# Mutating a minibinder against a Lachnospiraceae zinc finger protein

The target is a CHC2 zinc finger domain-containing protein from Lachnospiraceae.

Target sequence: MSIFAKVKERVTAIDAFRYYGIAVNNKGMCCCPFHNDKHPSMKVDNRYHCFACGADGDVIDFVSNYFGLSIIDSVKKLNEDFFLGIEFGYDNGKTYR

Starting minibinder: MSEEIERLLRELRPYLSRRSIRRLRRLFEEGGLSPQEAGEAFAEIVLDEDAFLSLPFEFWESIEKRFRRIIERIYEARRQ

Structure prediction before any mutation:
């Protein structure tokens, strides 16, 4: 199982949205963080999809786009922030907050 | 175009109130919104539709793509 699959198995988009401070209501809707959204236009679950601007993806895509990180650095950030314990070898010593 | 719209609305009918279906139909028929504005209007219309919001994400994603495709065609047609 790839490291990408391991992260996606353990962290949903809704988990990450809430962890990084984006309010998701009890119906799985949020204001889209990728355009100036005045009311909830984005559905979030294991993935996200905005009806207004068309932004969509999985949890890794969210971190990549929200923080401006490469895909691999987004995986590393999720691994660290959610304490997933996924091994990258000893050269996986970078830390992002 | 009209047939695509009615097919989409028919597929949505079990999950939306009659009022929400009318609002969606009017959204397509008036056609004055940009794709982003139309998407915001759609989200607002369905925000309280628990049955629709409880559908599997893949179904929801499919509906949005069909909605967007229709809206983009309407918007482009008005620009010509």
């Amino acid at each position: 199982m790839s490291i990408f699959a391991k992260v996606k198995e353990r962290v949903t988009a809704i988990d990450a949205f809430r962890y990084y401070g984006i309010a998701v209501n009890n119906k799985g809707m949020c204001c889209c963080p990728f355009h100036n959204d005045k009311h909830p236009s984005m559905k979030v679950d294991n993935r996200y999809h905005c009806f207004a601007c068309g932004a969509d993806g999985d949890v890794i895509d969210f971190v990549s786009n929200y923080f401006g990180l490469s895909i691999i650095d987004s995986v590393k950030k999720l691994n660290e922030d959610f304490f997933l314990g996924i091994e990258f070898g000893y050269d996986n010593g970078k830390t992002y907050r | 175009m009209s047939e695509e719209i009615e097919r989409l609305l028919r597929e949505l009918r079990p999950y939306l109130s009659r009022r929400s279906i009318r609002r969606l139909r009017r959204l397509f028929e008036e056609g004055g919104l940009s794709p982003q504005e139309a998407g915001e209007a759609f989200a607002e219309i369905v925000l309280d539709e628990d049955a629709f919001l409880s559908l599997p994400f893949e179904f929801w994603e499919s509906i949005e793509k069909r909605f967007r495709r229709i809206i983009e065609r309407i918007y482009e047609a008005r620009r010509q």

Every structure and binding outcome here comes from computational prediction, not measurement.

## G39K + E64N

Consider G39K + E64N. Relative to the starting design, our first reference, predicted affinity falls. The binder's Gly39 sits in helix 3, just grazing the target's Phe51 and Ala52, while Glu64 in helix 5 hydrogen-bonds to the target's His49. The mutant cannot be placed reliably on the target, so its contacts are unknown. Lysine may be too long for the glycine's spot, but neither mutation is isolated, and the pair is dropped.

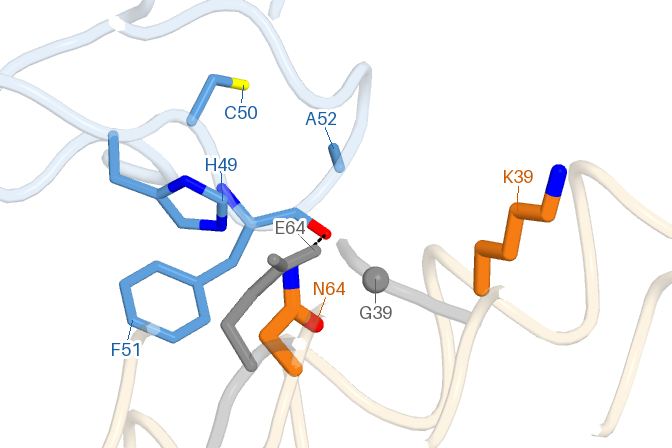
G39K + E64N near the target's His49, Phe51 and Ala52, with old side chains in gray, new ones in orange and target residues in blue. Throughout, dashed lines are the polar contacts of just the one model drawn; a bond that most other predictions lack is treated as absent in the text.

## Q36I

The outcome of Q36I is a predicted gain in binding. In helix 3, glutamine lay against the target's His35 and Ala52; isoleucine lies against Ala52 and Cys53. A compact, nonpolar side chain probably suits those small neighbors better than a polar amide. The binder's Trp60 and Ile63 also pick up contacts, and this mutant becomes the reference.

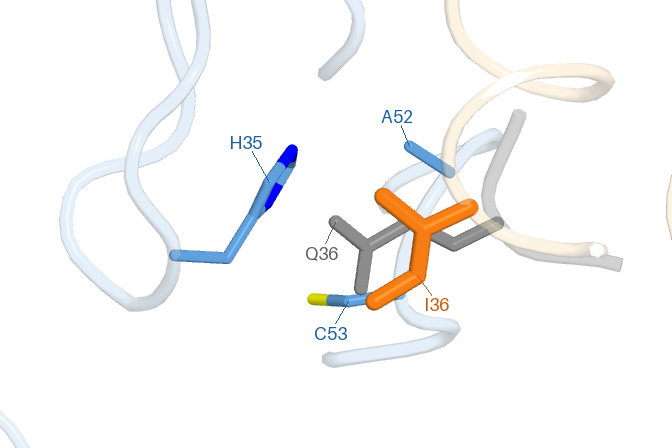
Q36I with the target's His35, Ala52 and Cys53.

## L47E + F57W + E61V + E64N

L47E + F57W + E61V + E64N is strongly favorable for predicted binding. The binder's Glu47 trades leucine's contacts with the target's Met29 and Pro40 for hydrogen bonds to His39 and Lys27. In helix 5, Trp57 lays a larger ring on the target patch that phenylalanine covered, from Lys43 to His49.

Val61 gives up a salt bridge to the target's Arg47, but also removes a negative charge near its Asp56. Asn64 retains the hydrogen bond to the target's His49 and adds one to the Phe51 backbone. No single mutation can take the credit, though E64N is evidently compatible with a gain. All four enter the reference.

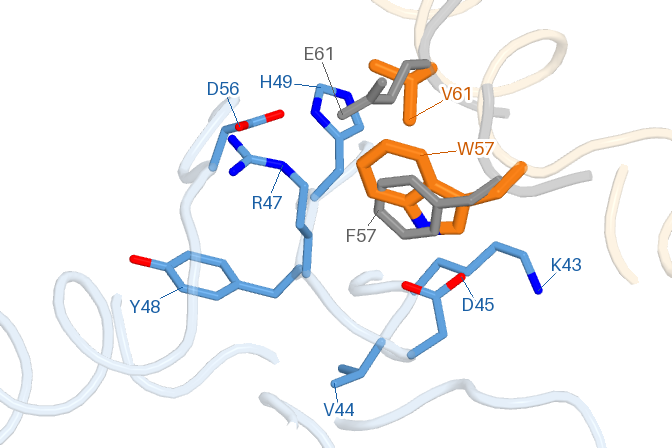
F57W and E61V with the target's Lys43, Arg47, Tyr48, His49 and Asp56.

## F52Q + N64H

Swap in F52Q + N64H and the binder is predicted to be much weaker. Its Phe52, in helix 4, nestled against the target's Met29, Lys43 and Phe51, whereas glutamine finds no lasting partner. His64 preserves asparagine's hydrogen bonds but fits less closely against the target's His49, and helix 3 loses its bonds to the target's His35 and His39. Removing the aromatic ring is a plausible cause, though it is not tested alone. The reference stays.

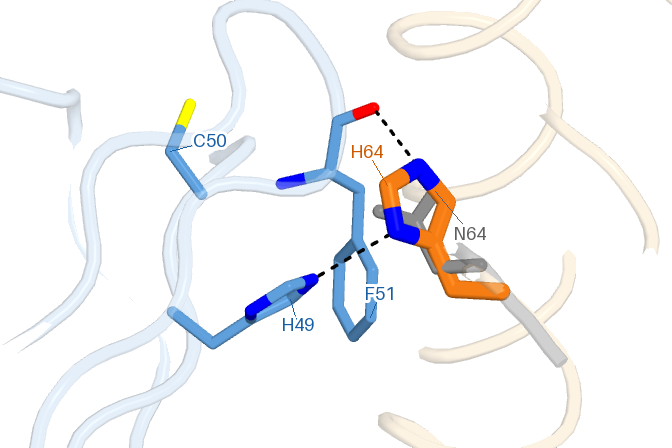
N64H with the target's His49, Cys50 and Phe51.

## A43V + E44D

The A43V + E44D mutant shows sharply reduced binding in the prediction. Both sites lie in the binder's helix 3. Alanine fitted against the target's Ser41 and Phe51, but valine keeps only Phe51, and the shorter Asp44 no longer reaches the target's His39. The binder's Phe42 also loses touch with Phe51. Valine's branching may nudge the helix out of place, and both new residues are poorer helix formers. Neither is kept.

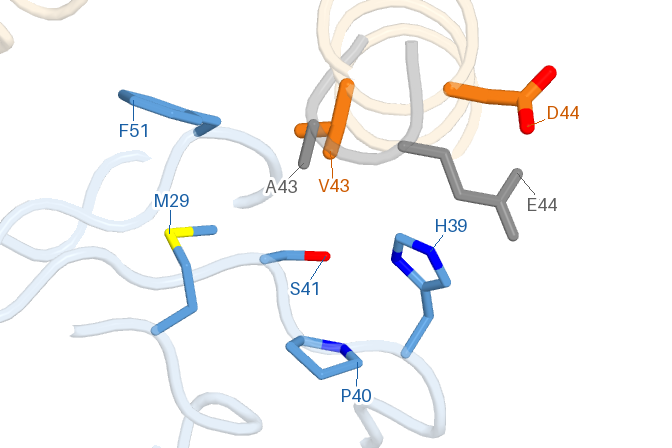
A43V + E44D with the target's His39, Pro40, Ser41 and Phe51.

## E44R

Consider E44R, which raises predicted affinity over the reference. Arginine rests against the target's His39 just as glutamate did, so the contacts do not explain the gain. One possibility is that a positive charge is more comfortable near a target loop that also carries Asp37. Arg44 is carried forward.

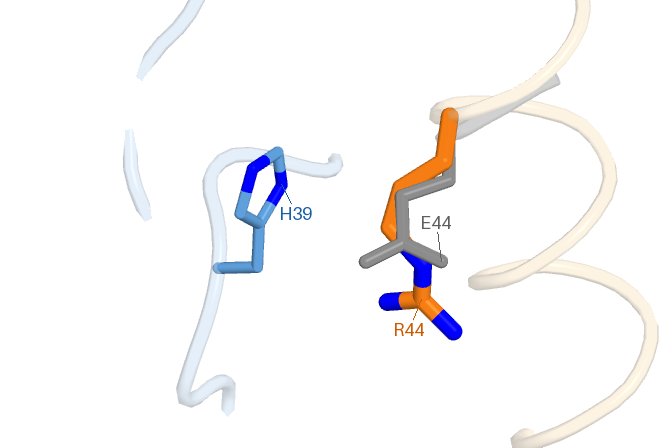
E44R beside the target's His39.

## I36F + G39L

The outcome of I36F + G39L is a large predicted loss of binding. The binder's Phe36 adds the target's His35 to isoleucine's partners, while Leu39 only skims the target's Phe51 and Ala52, as glycine did. Meanwhile, the binder's Glu40 loses its hydrogen bond to His35, and its Arg68 lets go of the target's Cys53 and Gly54. The added bulk may disturb how helix 3 sits. The reference is unchanged.

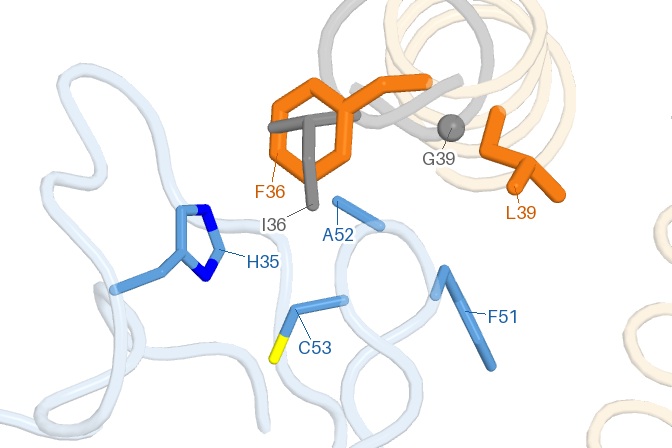
I36F + G39L with the target's His35, Phe51, Ala52 and Cys53.

## I36T + E40P + K65V + R68T

I36T + E40P + K65V + R68T is strongly unfavorable for predicted binding. In the reference, these binder positions meet the target's Ala52 and Cys53, His35, His49, and the Ala52 to Gly54 stretch, respectively. The mutant has no trustworthy bound arrangement to compare. Proline within helix 3 is a natural suspect, since it lacks the backbone hydrogen a helix needs, but any of the four could contribute. The set is discarded.

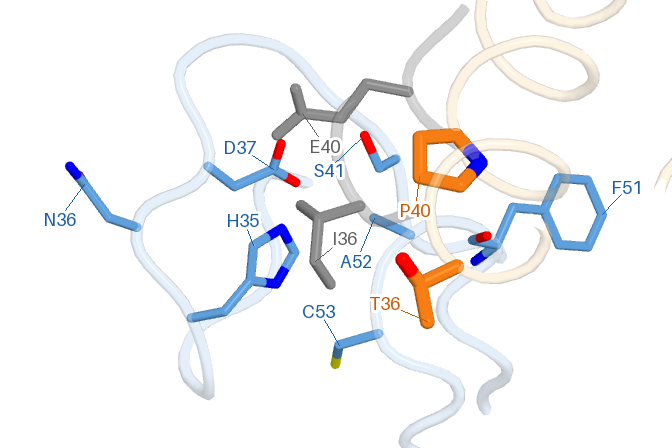
E40P and I36T with the target's His35, Asp37, Ala52 and Cys53.

## S34P + W60M

Swap in S34P + W60M and the binder ends up stronger in the prediction. Its position 34 lies in a loop and makes no regular target contact as either residue, though proline might stiffen the approach to helix 3. In helix 5, Met60 keeps tryptophan's contact with the target's Phe51 and also reaches Lys43, perhaps because a flexible chain fits between them more easily.

The binder's Val46 now meets the target's Phe51, and its Asp50 regains a salt bridge to Lys27, although Glu47 and Asp48 lose their links to that lysine. The credit cannot be divided, and both mutations join the reference.

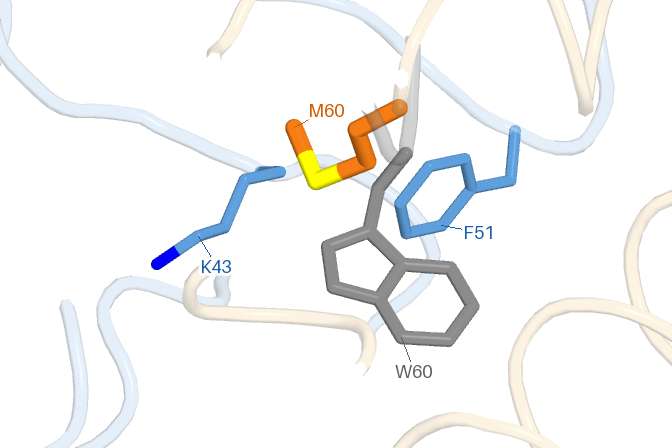
W60M with the target's Lys43 and Phe51.

## E47Q

The E47Q mutant shows essentially unchanged predicted binding. The binder's glutamate hydrogen-bonded to the target's His39, while glutamine merely brushes Lys27. Neither that bond nor the negative charge seems essential. Glu47 stays.

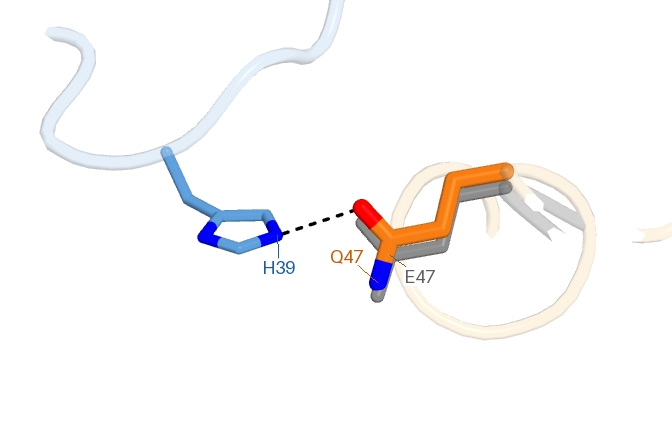
E47Q near the target's His39.

## E47H + K65H

Consider E47H + K65H, which neither raises nor lowers predicted affinity appreciably. The binder's His47 exchanges the bond to the target's His39 for one to Asn25, and leans on Lys27 and Met29. His65 largely withdraws from the target's His49, where lysine rested. Gains and losses may cancel, or both sites may simply be tolerant. The reference stands.

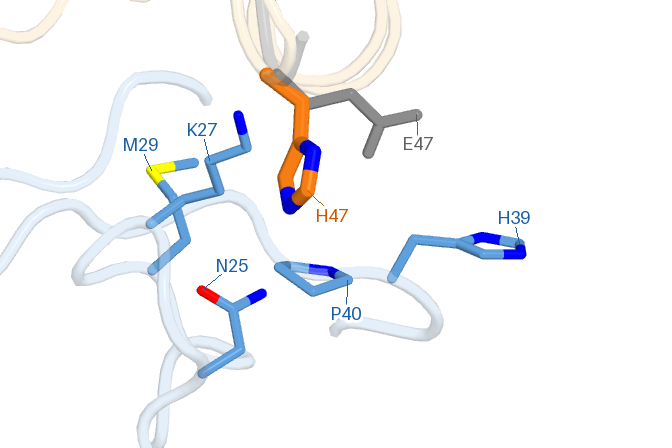
E47H with the target's Asn25, Lys27, Met29 and His39.

## G39W

The outcome of G39W is a predicted loss of binding. Tryptophan makes firm contact with the target's Ala52, which glycine only grazed, but the binder's Ile36 comes away from the target's Cys53. With this mutation isolated, the likely lesson is that helix 3 has little room here, consistent with the lysine and leucine mutants. Gly39 remains.

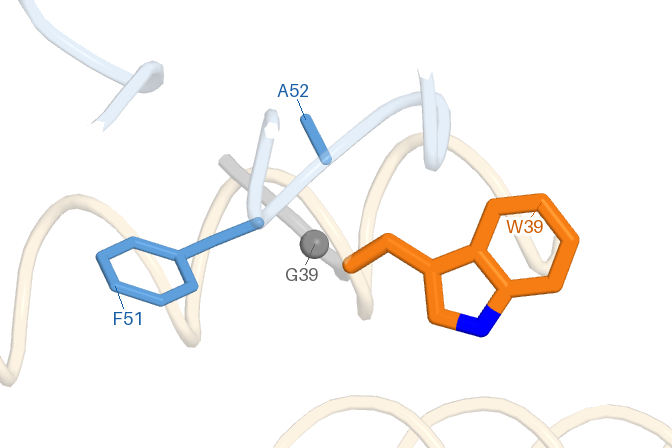
G39W beside the target's Phe51 and Ala52.

## F42Y + R44F + E47D + R68P

F42Y + R44F + E47D + R68P is highly unfavorable for modelled binding. In the reference, the binder's Phe42 lies against the target's Phe51, Arg44 and Glu47 engage the target's His39, and Arg68 is only loosely involved. No dependable complex emerges for the mutant. A hydroxyl at a nonpolar contact or a proline in helix 5 could be responsible, but the cause is unresolved. None is adopted.

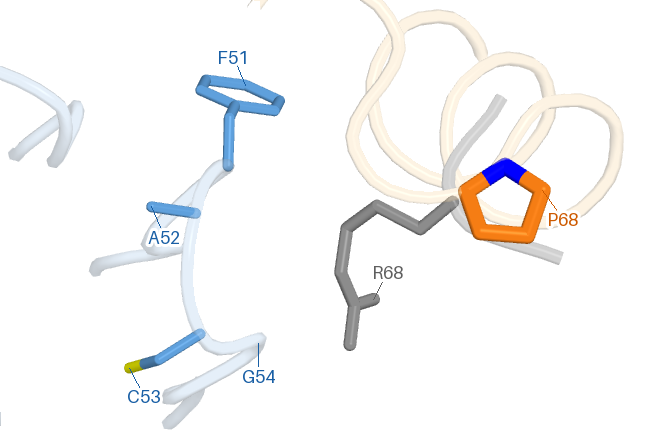
R68P near the target's Phe51, Ala52, Cys53 and Gly54.

## G39Y + E40N + A43S + R68S

Swap in G39Y + E40N + A43S + R68S and the binder is expected to be far weaker. As with tryptophan, Tyr39 meets the target's Ala52 while the binder's Ile36 loses the target's Cys53. Asn40 preserves the bond to the target's His35 and removes a like charge near Asp37. Ser43 keeps the target's Ser41 but loses Phe51, and Ser68 falls out of contact. Crowding at position 39 fits the earlier results, though it need not explain the whole drop. The reference holds.

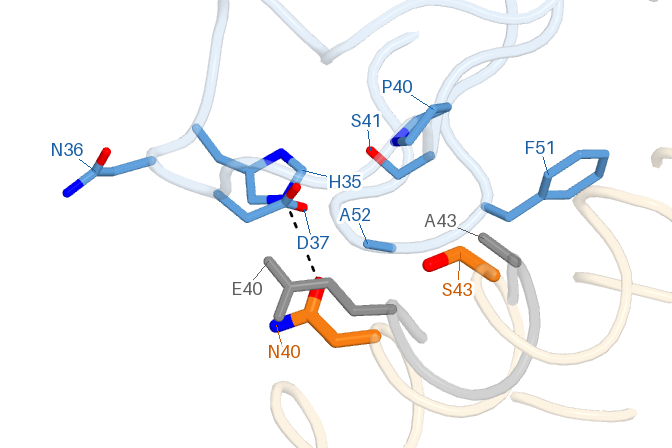
E40N and A43S with the target's His35, Asp37, Ser41 and Phe51.

## E47D + D50S + F52P + K65M

The E47D + D50S + F52P + K65M mutant shows reduced predicted binding. The binder's Asp47 turns from the target's His39 to form a salt bridge with Lys27, while Ser50 offers that lysine a hydrogen bond in place of aspartate's salt bridge. Pro52 and Met65 abandon the target's Phe51 and His49, respectively, and the binder's Leu53 and Met60 also leave Phe51. Eroding this nonpolar cluster may be the main cost. The set is not kept.

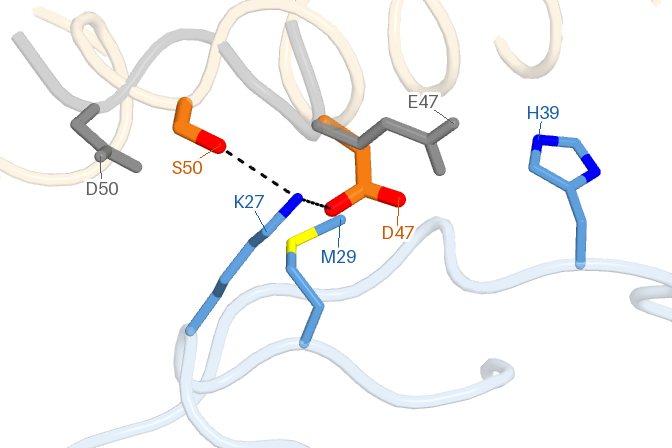
E47D and D50S with the target's Lys27, Met29 and His39.

## R68M

Consider R68M, which leaves predicted affinity about where it was. Both side chains at this helix 5 position only skim the target around Phe51 and Ala52. The binder's Ile36 gains contact with the target's His35 and Ala52, without evident benefit. Arginine appears dispensable here, but the reference retains it.

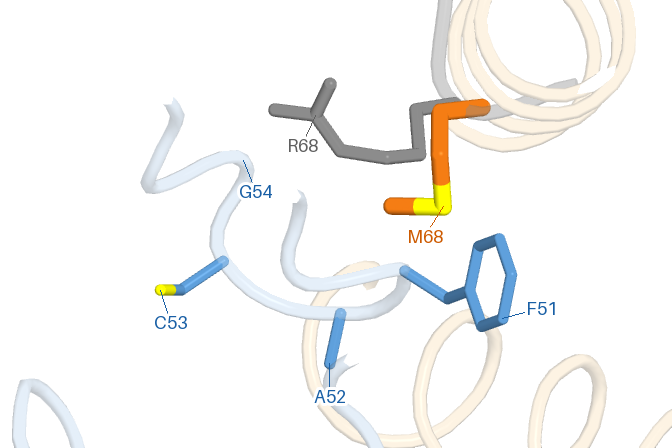
R68M near the target's Phe51, Ala52, Cys53 and Gly54.

## The final design

The best design is the reference established by S34P + W60M, which also carries Q36I, E44R, L47E, F57W, E61V and E64N. It is predicted to bind far better than the start, with a confidently modelled interface.

Final minibinder: MSEEIERLLRELRPYLSRRSIRRLRRLFEEGGLPPIEAGEAFARIVEDEDAFLSLPWEFMVSINKRFRRIIERIYEARRQ

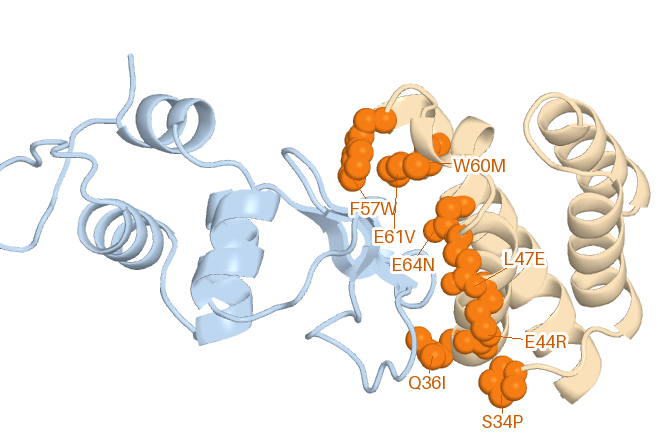
The final complex, with the target in pale blue, the binder in pale orange and side chains that differ from the start as orange spheres.

## What the predictions favor

The target's Phe51 is the hub, and the predictions favor surrounding it with nonpolar binder side chains: Phe42, Ala43, Val46, Phe52, Leu53 and Met60. Along the target's Lys43 to His49 stretch, the best design uses a broad aromatic at binder position 57, a small nonpolar residue at 61 and a short hydrogen-bonding amide at 64, although these were supported as a group.

Isolated gains favor isoleucine at binder position 36, beside the target's Cys53, and arginine at 44, beside His39. At the edges, the binder's Glu40 bonds to the target's His35 and its Asp50 pairs with Lys27. Binder position 47 tolerates some polar alternatives, and 68 accepts methionine.

The predictions argue against bulk at binder position 39, where glycine was never bettered. More tentatively, since these changes came in combinations, they discourage replacing the binder's Ala43 or Phe52, or putting proline inside the contacting helices. An added contact is no guarantee of better predicted binding, especially if its neighbors lose theirs.